# Substitutions in a nanobody against a Bacillaceae helix-turn-helix protein

The target is a helix-turn-helix protein from Bacillaceae.

Target sequence: MNVINISKGQAKTLSTIMALQRQGNVCPSYKELSVITGYNVRNVRKQVSDLVEKGVLIKYQMKLDNGRNAPNAYALSEKLRMAWEDSFKE

Starting nanobody, numbered sequentially along the chain: QVQLQESGGGLVQAGGSLRLSCAASGNTDSILVVGWYRQAPGKERELVAGILADGSTNYADSVKGRFTISRDNAKNTVYLQMNSLKPEDTAVYYCAVLPLSGRLNFGKFDYWGQGTQVTVSS

Modelled complex:
């Protein structure tokens, strides 16, 4: 399956996550994403959740050295990579 | 909008190497995939190599082990290193981009360069 539908807000938030990873920030907070994208924190949280549910992103829960939660880490999903790999078989 | 400029093509003897470059300008933060396509005379364009935004790469079977795609984020440039070239690799090579958009269609790239000719003589 070579097509995945995402919303405009989901696309902008995903682009922001990927750009931050290229700059070395693999754990952007929802507030950081909110400031950059212009969407409020509630919208960003939902966009990320929807991207995870659609199988575009994987979210990893991160911990500080003291055991408290840190901002999540993100990666492109295996499902998305498989869809991209399938485009080469045609 | 993304604008693409290929370079590095030329004439090379069989067994030789070339490195193609694809310089991207414009809204490069929204790129999901950069792909290299080639089109030989009288044939359809074929996808030969691609690099995903997370750095993962893929190749057509016909070029695996010989071609390597890589990216220099600081220069917004993607490279295709072509080794062990064969006469059947002769084609115009195109750089293409799939942007992050509301519809992620891996079968249809939206932005294309003008192409660079690669000719491999026996």
């Amino acid at each position: 399956m070579n097509v995945i539908n995402i919303s405009k807000g989901q696309a902008k938030t995903l682009s922001t996550i990927m750009a931050l990873q290229r700059q070395g920030n693999v754990c952007p907070s929802y507030k950081e994403l909110s400031v950059i994208t212009g969407y409020n924190v509630r919208n960003v949280r939902k966009q990320v959740s929807d991207l995870v549910e659609k199988g575009v992103l994987i979210k990893y829960q991160m911990k500080l050295d003291n055991g408290r939660n840190a901002p999540n880490a993100y990666a492109l999903s295996e499902k998305l990579r498989m869809a991209w790999e399938d485009s080469f078989k045609e | 909008q993304v604008q693409l400029q290929e370079s590095g093509g030329g004439l090379v003897q069989a067994g030789g190497s070339l490195r193609l470059s694809c310089a991207a300008s414009g809204n490069t933060d929204s790129i999901l995939v950069v792909g290299w396509y080639r089109q030989a005379p009288g044939k359809e364009r074929e996808l030969v190599a691609g690099i995903l935004a997370d750095g993962s790469t893929n190749y057509a079977d016909s070029v695996k082990g010989r071609f390597t795609i890589s990216r220099d984020n600081a220069k917004n440039t993607v490279y295709l290193q072509m080794n062990s070239l064969k006469p059947e690799d002769t084609a115009v090579y195109y750089c293409a981009v799939l942007p992050l958009s509301g519809r992620l269609n891996f079968g249809k790239f939206d932005y294309w360069g003008q192409g660079t000719q690669v000719t491999v003589s026996s």

All structures and binding effects here are computed rather than measured, so they may be mistaken.

1. Does the S101T variant outperform the starting design, the first baseline, at binding? Result: No, they are predicted to perform alike. Ser101, in the binder's CDR3 loop, only grazes target Ile6 and Ala11, and threonine does the same. The added methyl group appears to find little to bury itself against, and the baseline is unchanged.

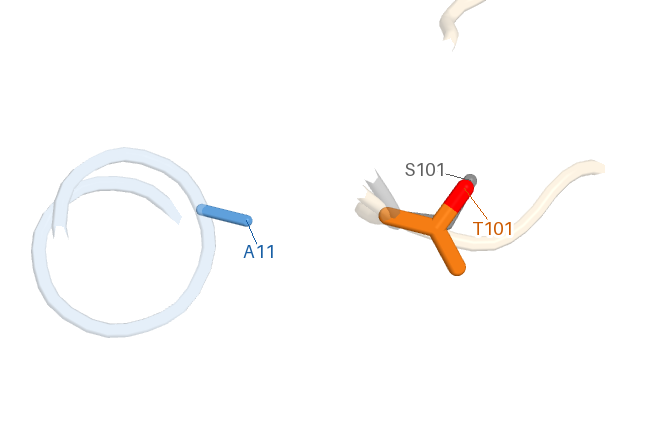
S101T beside target Ala11, with the old side chain in gray, the new one in orange and the target in blue. Here and below, any dashes link polar atoms that lie close in one sampled model; the text goes by what most predictions agree on, which may be fewer bonds.

2. Do Y59F and F106Y together weaken or strengthen binding? Result: They greatly weaken predicted binding. In the baseline, CDR2 Tyr59 just brushes target Phe88, while CDR3 Phe106 lies against target Asn2, Leu80, Ala83 and Trp84 and forms a backbone hydrogen bond with Asn2. A hydroxyl may be unwelcome in that largely nonpolar site, but the variant cannot be placed reliably on the target and the two effects are not separated. Neither substitution is kept.

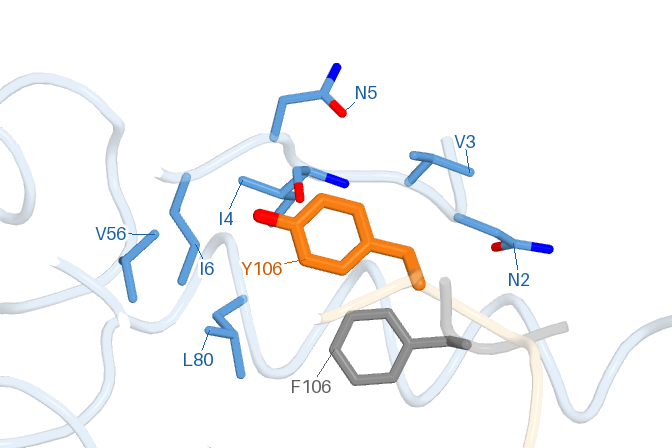
F106Y overlaid on the earlier design's pose, near target Asn2 to Ile6, Val56 and Leu80.

3. Does binding survive L100I intact? Result: Yes, and it is predicted to improve greatly. CDR3 Leu100 rests on Leu14 and Ser15 of a target helix, and isoleucine keeps both while adding Ala11, one turn away. Branching closer to the backbone probably fits this helical face better. Elsewhere, binder Leu104 gains contact with target Val56, and binder Phe106 lets go of target Asn2. The variant becomes the baseline.

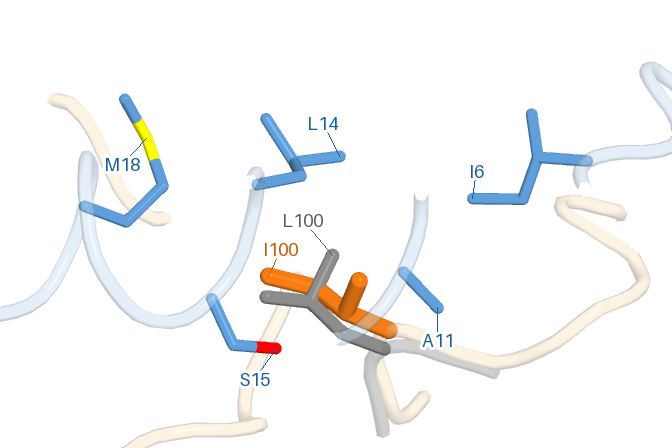
L100I among target Ile6, Ala11, Leu14, Ser15 and Met18.

4. Following S30I and F106Y, how does the binder compare with the baseline? Result: It is predicted to bind far worse. Beforehand, CDR1 Ser30 lightly touches target Ser15, and binder Phe106 sits against target Leu80, Ala83 and Trp84. The variant has no dependable modelled position, so its contacts cannot be read. Suspicion falls on F106Y, which it shares with variant 2, although Ile30 may also contribute. Both are dropped.

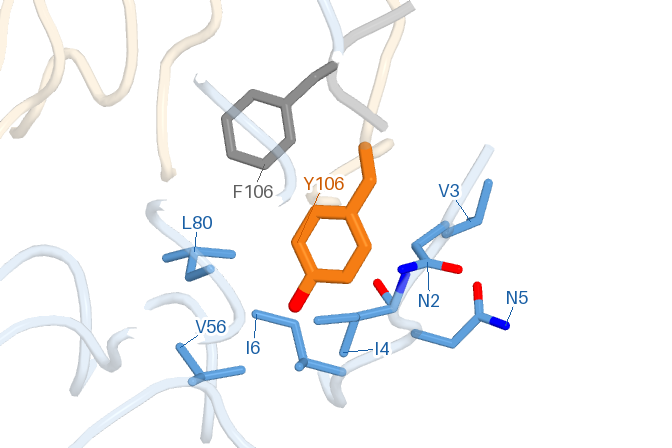
F106Y superimposed on the earlier design's pose, with target Asn2 to Ile6, Val56 and Leu80.

5. Does the S56I variant gain or lose affinity? Result: Neither; predicted affinity is conserved. The binder's CDR2 Ser56 skims target Trp84, whereas isoleucine leans on target Arg81. A nonpolar group can lie along an arginine's carbon chain, but this new contact brings no evident benefit. The binder keeps serine.

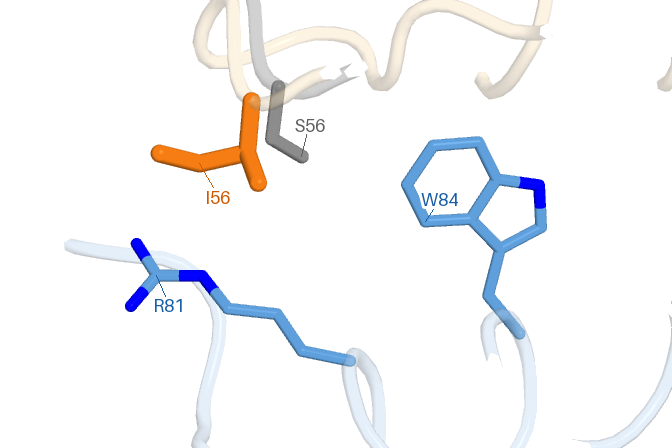
S56I beside target Arg81 and Trp84.

6. Would F106Y alone hurt the binder's grip? Result: Yes, it is expected to weaken binding greatly. Binder Tyr106 still meets target Leu80 and Ala83, but gives up Trp84 for contact and a backbone hydrogen bond with Asn2. In CDR1, Asp29 also loses its hold on target Ala19 and Arg22. Burying a hydroxyl without a good partner is costly, which may push the ring out of its hydrophobic seat. This substitution could by itself account for variants 2 and 4, and it is discarded.

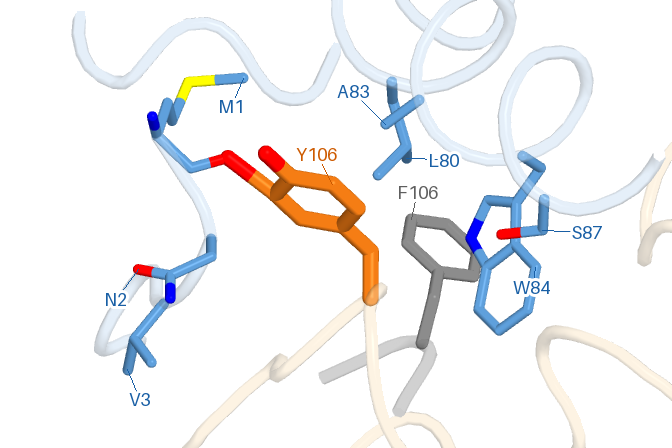
F106Y with target Asn2, Leu80, Ala83, Trp84 and Ser87.

7. Does the variant with V33F and I100L outperform the baseline? Result: No, it is predicted to underperform by a wide margin. CDR1 position 33 touches target Trp84 with either side chain, and binder Leu100 here reaches the same target residues as isoleucine: Ala11, Leu14 and Ser15. These contacts do not explain the loss. Hydrogen bonds are rearranged elsewhere, and binder Leu104 parts from target Val56. Undoing variant 3 may be enough to cause the drop, so the effect of Phe33 remains unknown. The baseline stands.

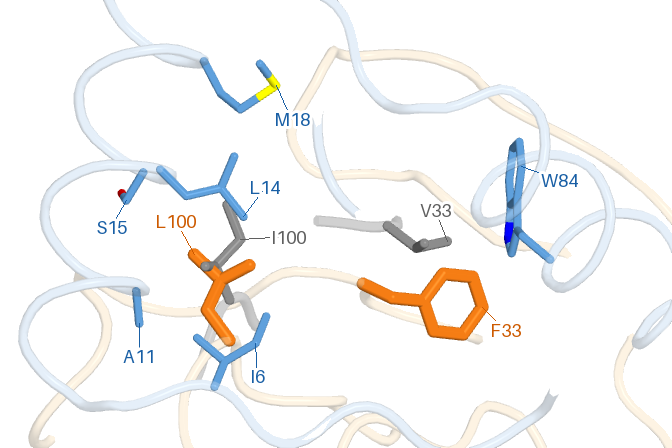
V33F and I100L with target Ala11, Leu14, Ser15 and Trp84.

8. Do S101D and L104Q weaken or strengthen binding? Result: They sharply weaken modelled binding. Binder Asp101, like serine, hardly reaches target Ile6 and Ala11. CDR3 Gln104 keeps the backbone hydrogen bond with target Ile4, but its side chain now rests on Ile4 instead of Ile6 and Val56. The backbone bond from binder Gly102 to target Ile6 also disappears. A polar amide on this greasy patch is a plausible cause, though the new charge at 101 may share the blame. Neither is retained.

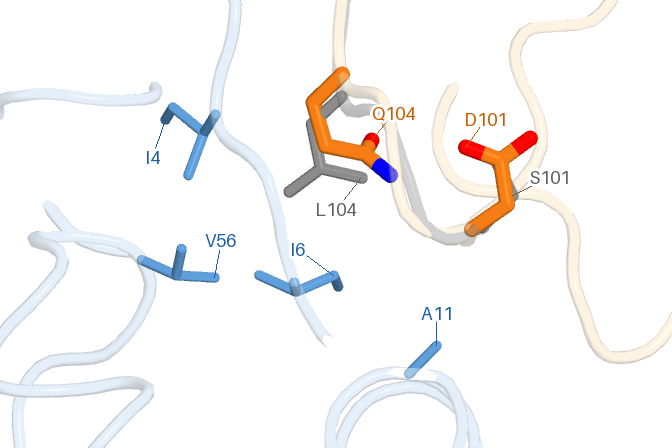
S101D and L104Q near target Ile4, Ile6, Ala11 and Val56.

9. Does binding survive N105L intact? Result: No, it is predicted to weaken. CDR3 Asn105 lies against target Val3, and leucine keeps that contact while also reaching target Met1. The contacts offer no clear reason for the decline, although a chain end is often mobile and touching it may earn little. The binder keeps Asn105.

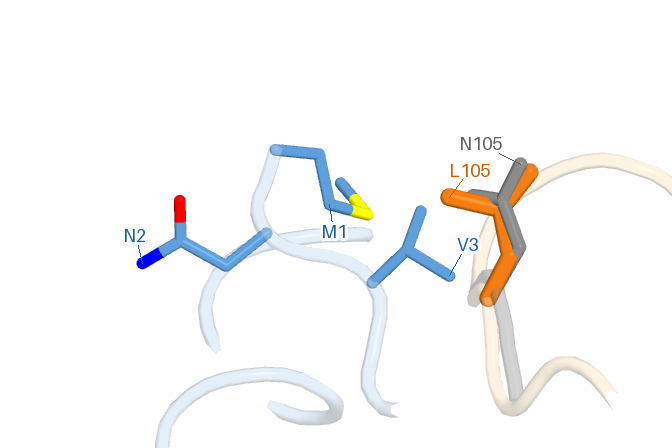
N105L beside target Met1, Asn2 and Val3.

10. Following S30Y, how does the binder compare with the baseline? Result: Its computed binding is far worse. Where binder Ser30 only grazes target Ser15, tyrosine presses against both Lys12 and Ser15. Its CDR1 neighbor Asp29, however, loses contact with target Ala19 and a backbone hydrogen bond to target Arg22. The bulky ring may make room for itself by displacing the loop. Serine stays.

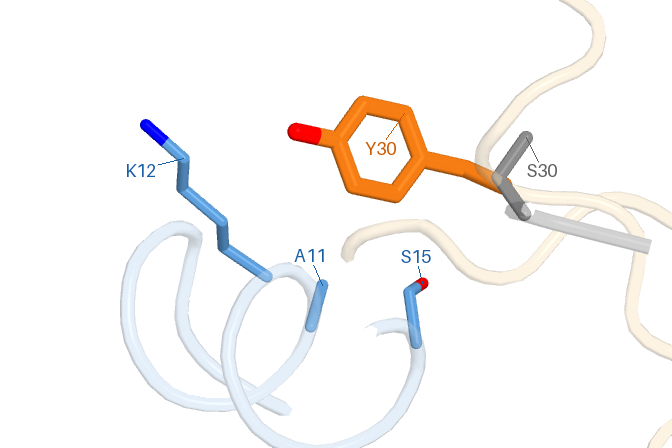
S30Y alongside target Ala11, Lys12 and Ser15.

11. Does the variant with S101T and G102E gain or lose affinity? Result: It gains predicted affinity. Binder Thr101 remains at the fringe of target Ile6 and Ala11. CDR3 Glu102 preserves glycine's backbone hydrogen bond with target Ile6, adds contacts with Ser7 and Lys8, and hydrogen bonds to the Lys8 backbone. Its negative charge may also suit the nearby lysine. Because S101T alone is neutral in variant 1, glutamate is the likelier source of the gain. Both substitutions enter the baseline.

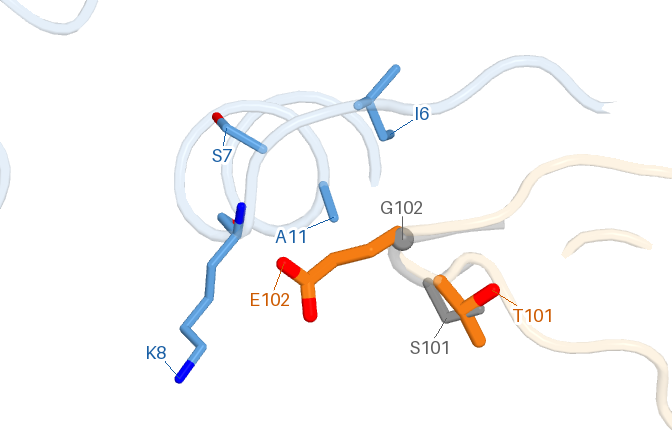
S101T and G102E with target Ile6, Ser7, Lys8 and Ala11.

12. Would T28W with D29T hurt the binder's grip? Result: Yes, predicted binding falls steeply. In the baseline, CDR1 Thr28 and Asp29 each form a backbone hydrogen bond to target Arg22. Both bonds vanish: binder Trp28 finds no lasting contact, and Thr29 retains only its contact with target Ala19. Side chains influence loop shape, so the pair may draw the backbone away from the arginine, but neither can be singled out. The baseline is unchanged.

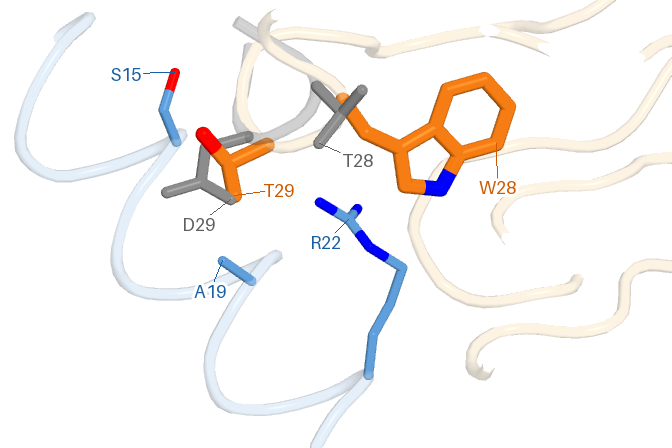
T28W and D29T near target Ser15, Ala19 and Arg22.

13. Does the variant with Y59L and L104D outperform the baseline? Result: No, it is predicted to underperform severely. Binder Tyr59 is marginal to target Phe88, whereas binder Leu104 nestles against target Ile4, Ile6 and Val56. No trustworthy bound arrangement emerges for the variant. Placing a carboxylate among those nonpolar side chains is probably costly, in keeping with variant 8, though Y59L is not tested separately. Both are dropped.

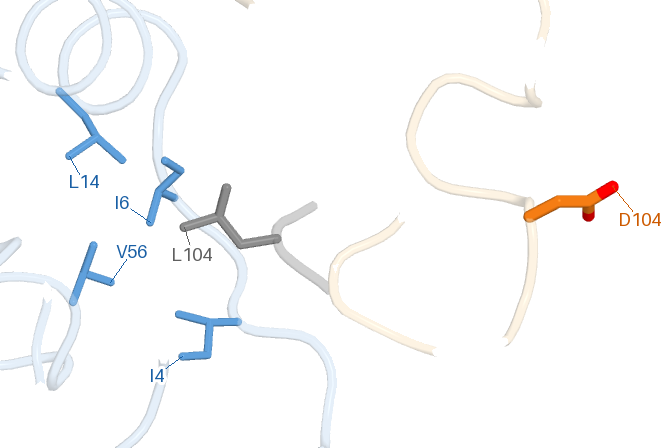
L104D laid onto the earlier design's pose, among target Ile4, Ile6, Leu14 and Val56.

14. Do Y59E and L104I weaken or strengthen binding? Result: They strengthen predicted binding. Binder Glu59, like tyrosine, only brushes target Phe88. Binder Ile104 holds the backbone bond with target Ile4 but lacks leucine's close packing against Ile4, Ile6 and Val56. Binder Glu102 also loses its contact with target Ser7 and its bond to the Lys8 backbone, so the contacts do not explain the gain. Isoleucine's preference for an extended backbone might help the pairing, but the credit cannot be divided. Both substitutions join the baseline.

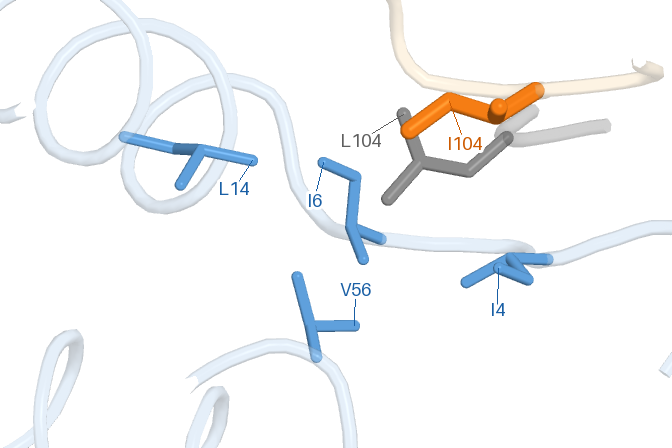
L104I among target Ile4, Ile6, Leu14 and Val56.

15. Does binding survive F106Y intact on this baseline? Result: No, it is predicted to weaken greatly. As in variant 6, binder Tyr106 keeps target Leu80 and Ala83 but exchanges Trp84 for Asn2. Binder Glu102 regains its contact with target Ser7 and its bond to Lys8 without rescuing the variant. The repeat suggests that the penalty belongs to the site itself, and the binder keeps Phe106.

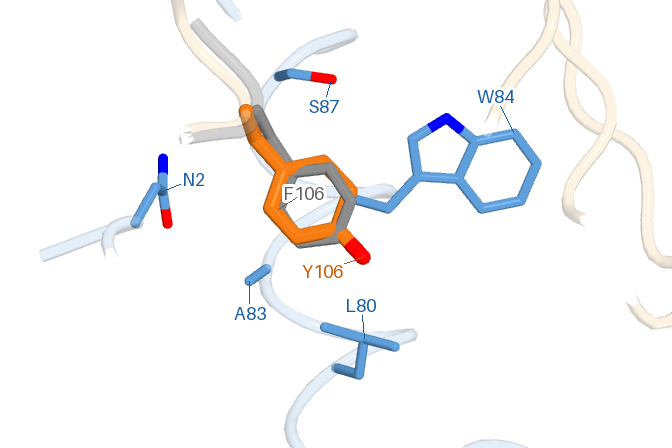
F106Y beside target Asn2, Leu80, Ala83, Trp84 and Ser87.

16. Following T101W, how does the binder compare with the baseline? Result: It is expected to bind worse. Despite its size, binder Trp101 makes no more than threonine's glancing contact with target Ile6 and Ala11. The cause is not visible in the contacts, though a large ring with nowhere to settle might disturb CDR3. Threonine is retained.

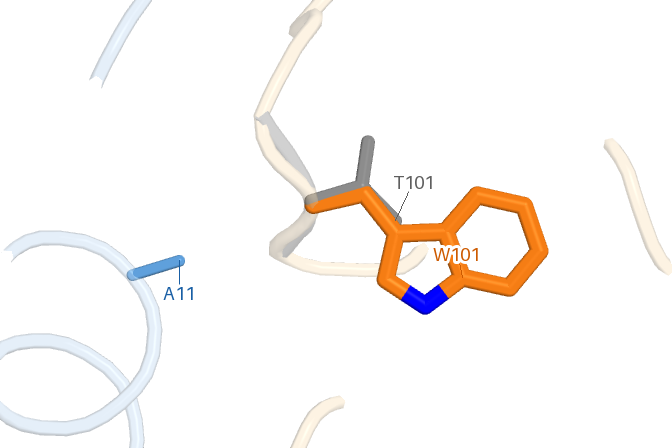
T101W near target Ala11.

17. Does the variant with S30H and F106M gain or lose affinity? Result: It loses predicted affinity. Binder His30 turns serine's light touch on target Ser15 into close contact and a hydrogen bond. Binder Met106 keeps phenylalanine's target partners, Leu80, Ala83 and Trp84, so the contacts alone do not account for the loss. Flexible methionine may fill the site less well than a flat ring, or histidine may crowd CDR1. Neither is carried forward.

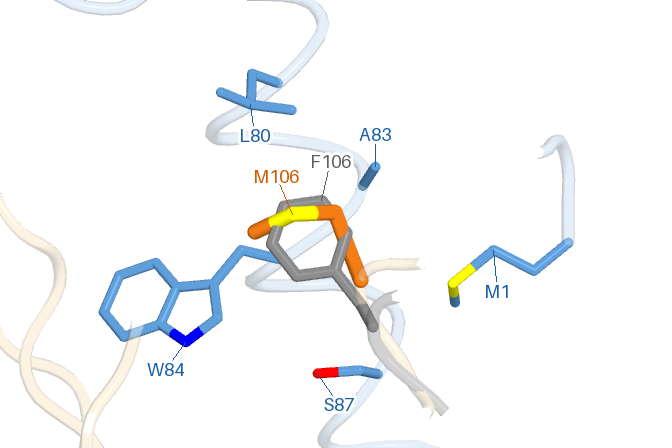
F106M with target Met1, Leu80, Ala83, Trp84 and Ser87.

18. Would F106H hurt the binder's grip? Result: Yes, modelled binding is much weaker. Like tyrosine, binder His106 stays on target Leu80 and Ala83, loses Trp84 and forms a backbone bond with Asn2. CDR2 Asn58 also leaves target Trp84, although the binder's framework Leu47 picks it up. Two more polar rings now behave alike, suggesting that this site needs a nonpolar side chain and that aromaticity is insufficient. The baseline stands.

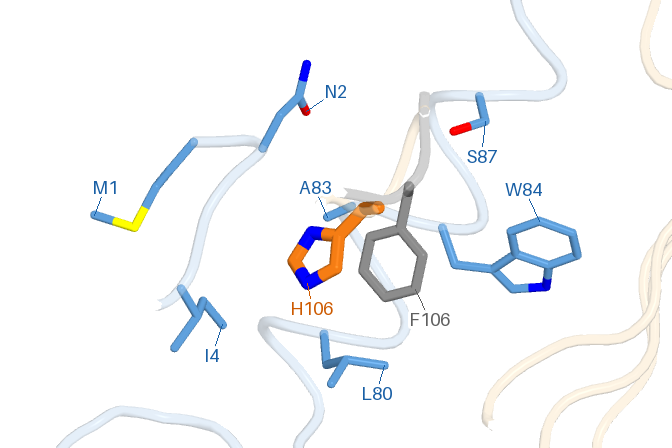
F106H with target Asn2, Ile4, Leu80, Ala83 and Trp84.

19. Does the D29Y variant outperform the baseline? Result: No, their predicted binding is about equal. Binder Tyr29 keeps aspartate's contact with target Ala19 but loses the backbone hydrogen bond to Arg22. The binder's framework Asn73 also loses its bond to that arginine's backbone. These bonds seem dispensable here, which hints that the drop in variant 12 involves more than the bond from position 29. The binder keeps Asp29.

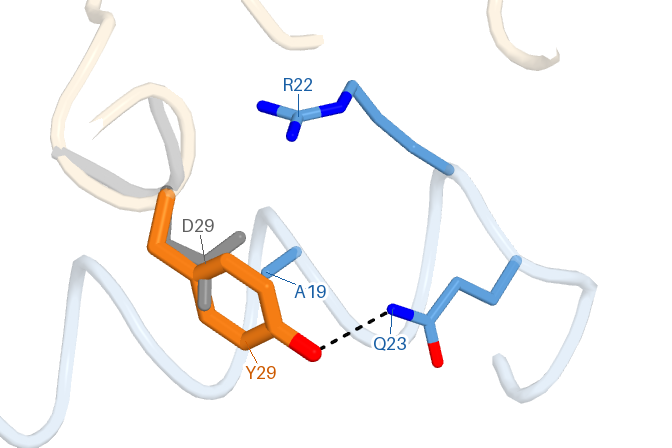
D29Y beside target Ala19, Arg22 and Gln23.

The best design overall is variant 14, which carries Y59E, L100I, S101T, G102E and L104I. It is predicted to bind far better than the starting nanobody, and its interface is modelled with confidence.

Final sequence: QVQLQESGGGLVQAGGSLRLSCAASGNTDSILVVGWYRQAPGKERELVAGILADGSTNEADSVKGRFTISRDNAKNTVYLQMNSLKPEDTAVYYCAVLPITERINFGKFDYWGQGTQVTVSS

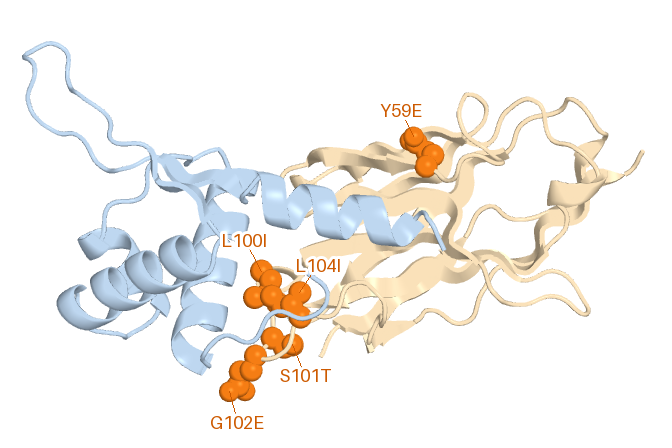
The whole final complex, with the target in pale blue, the binder in pale orange and the side chains that differ from the start as orange spheres.

The predictions favor a binder whose CDR3 pairs its backbone with the target's N-terminal segment, position 102 with Ile6 and position 104 with Ile4, while setting nonpolar side chains against the helices. Phenylalanine is the best residue tried at binder position 106, against target Leu80, Ala83 and Trp84. Isoleucine is strongly preferred to leucine at 100, against target Ala11, Leu14 and Ser15. Glutamate at 102, beside target Lys8, and isoleucine at 104 are also favored, though each arrives with a second substitution.

Around this core, binder Val33, Leu47, Leu52 and Asn58 cover the area of target Trp84 and Phe88, binder Asp54 forms a salt bridge with target Arg81, and CDR1 meets target Ala19 and Arg22. The predictions argue against polar rings at binder position 106, bulky residues at 30 and 101, and leucine at 105. On the evidence of paired substitutions, they also disfavor polar or charged side chains at 104 and the combination of Trp28 with Thr29. Added contacts often bring no predicted gain on this target, so the better guide is a side chain whose shape and polarity suit its site without displacing its neighbors.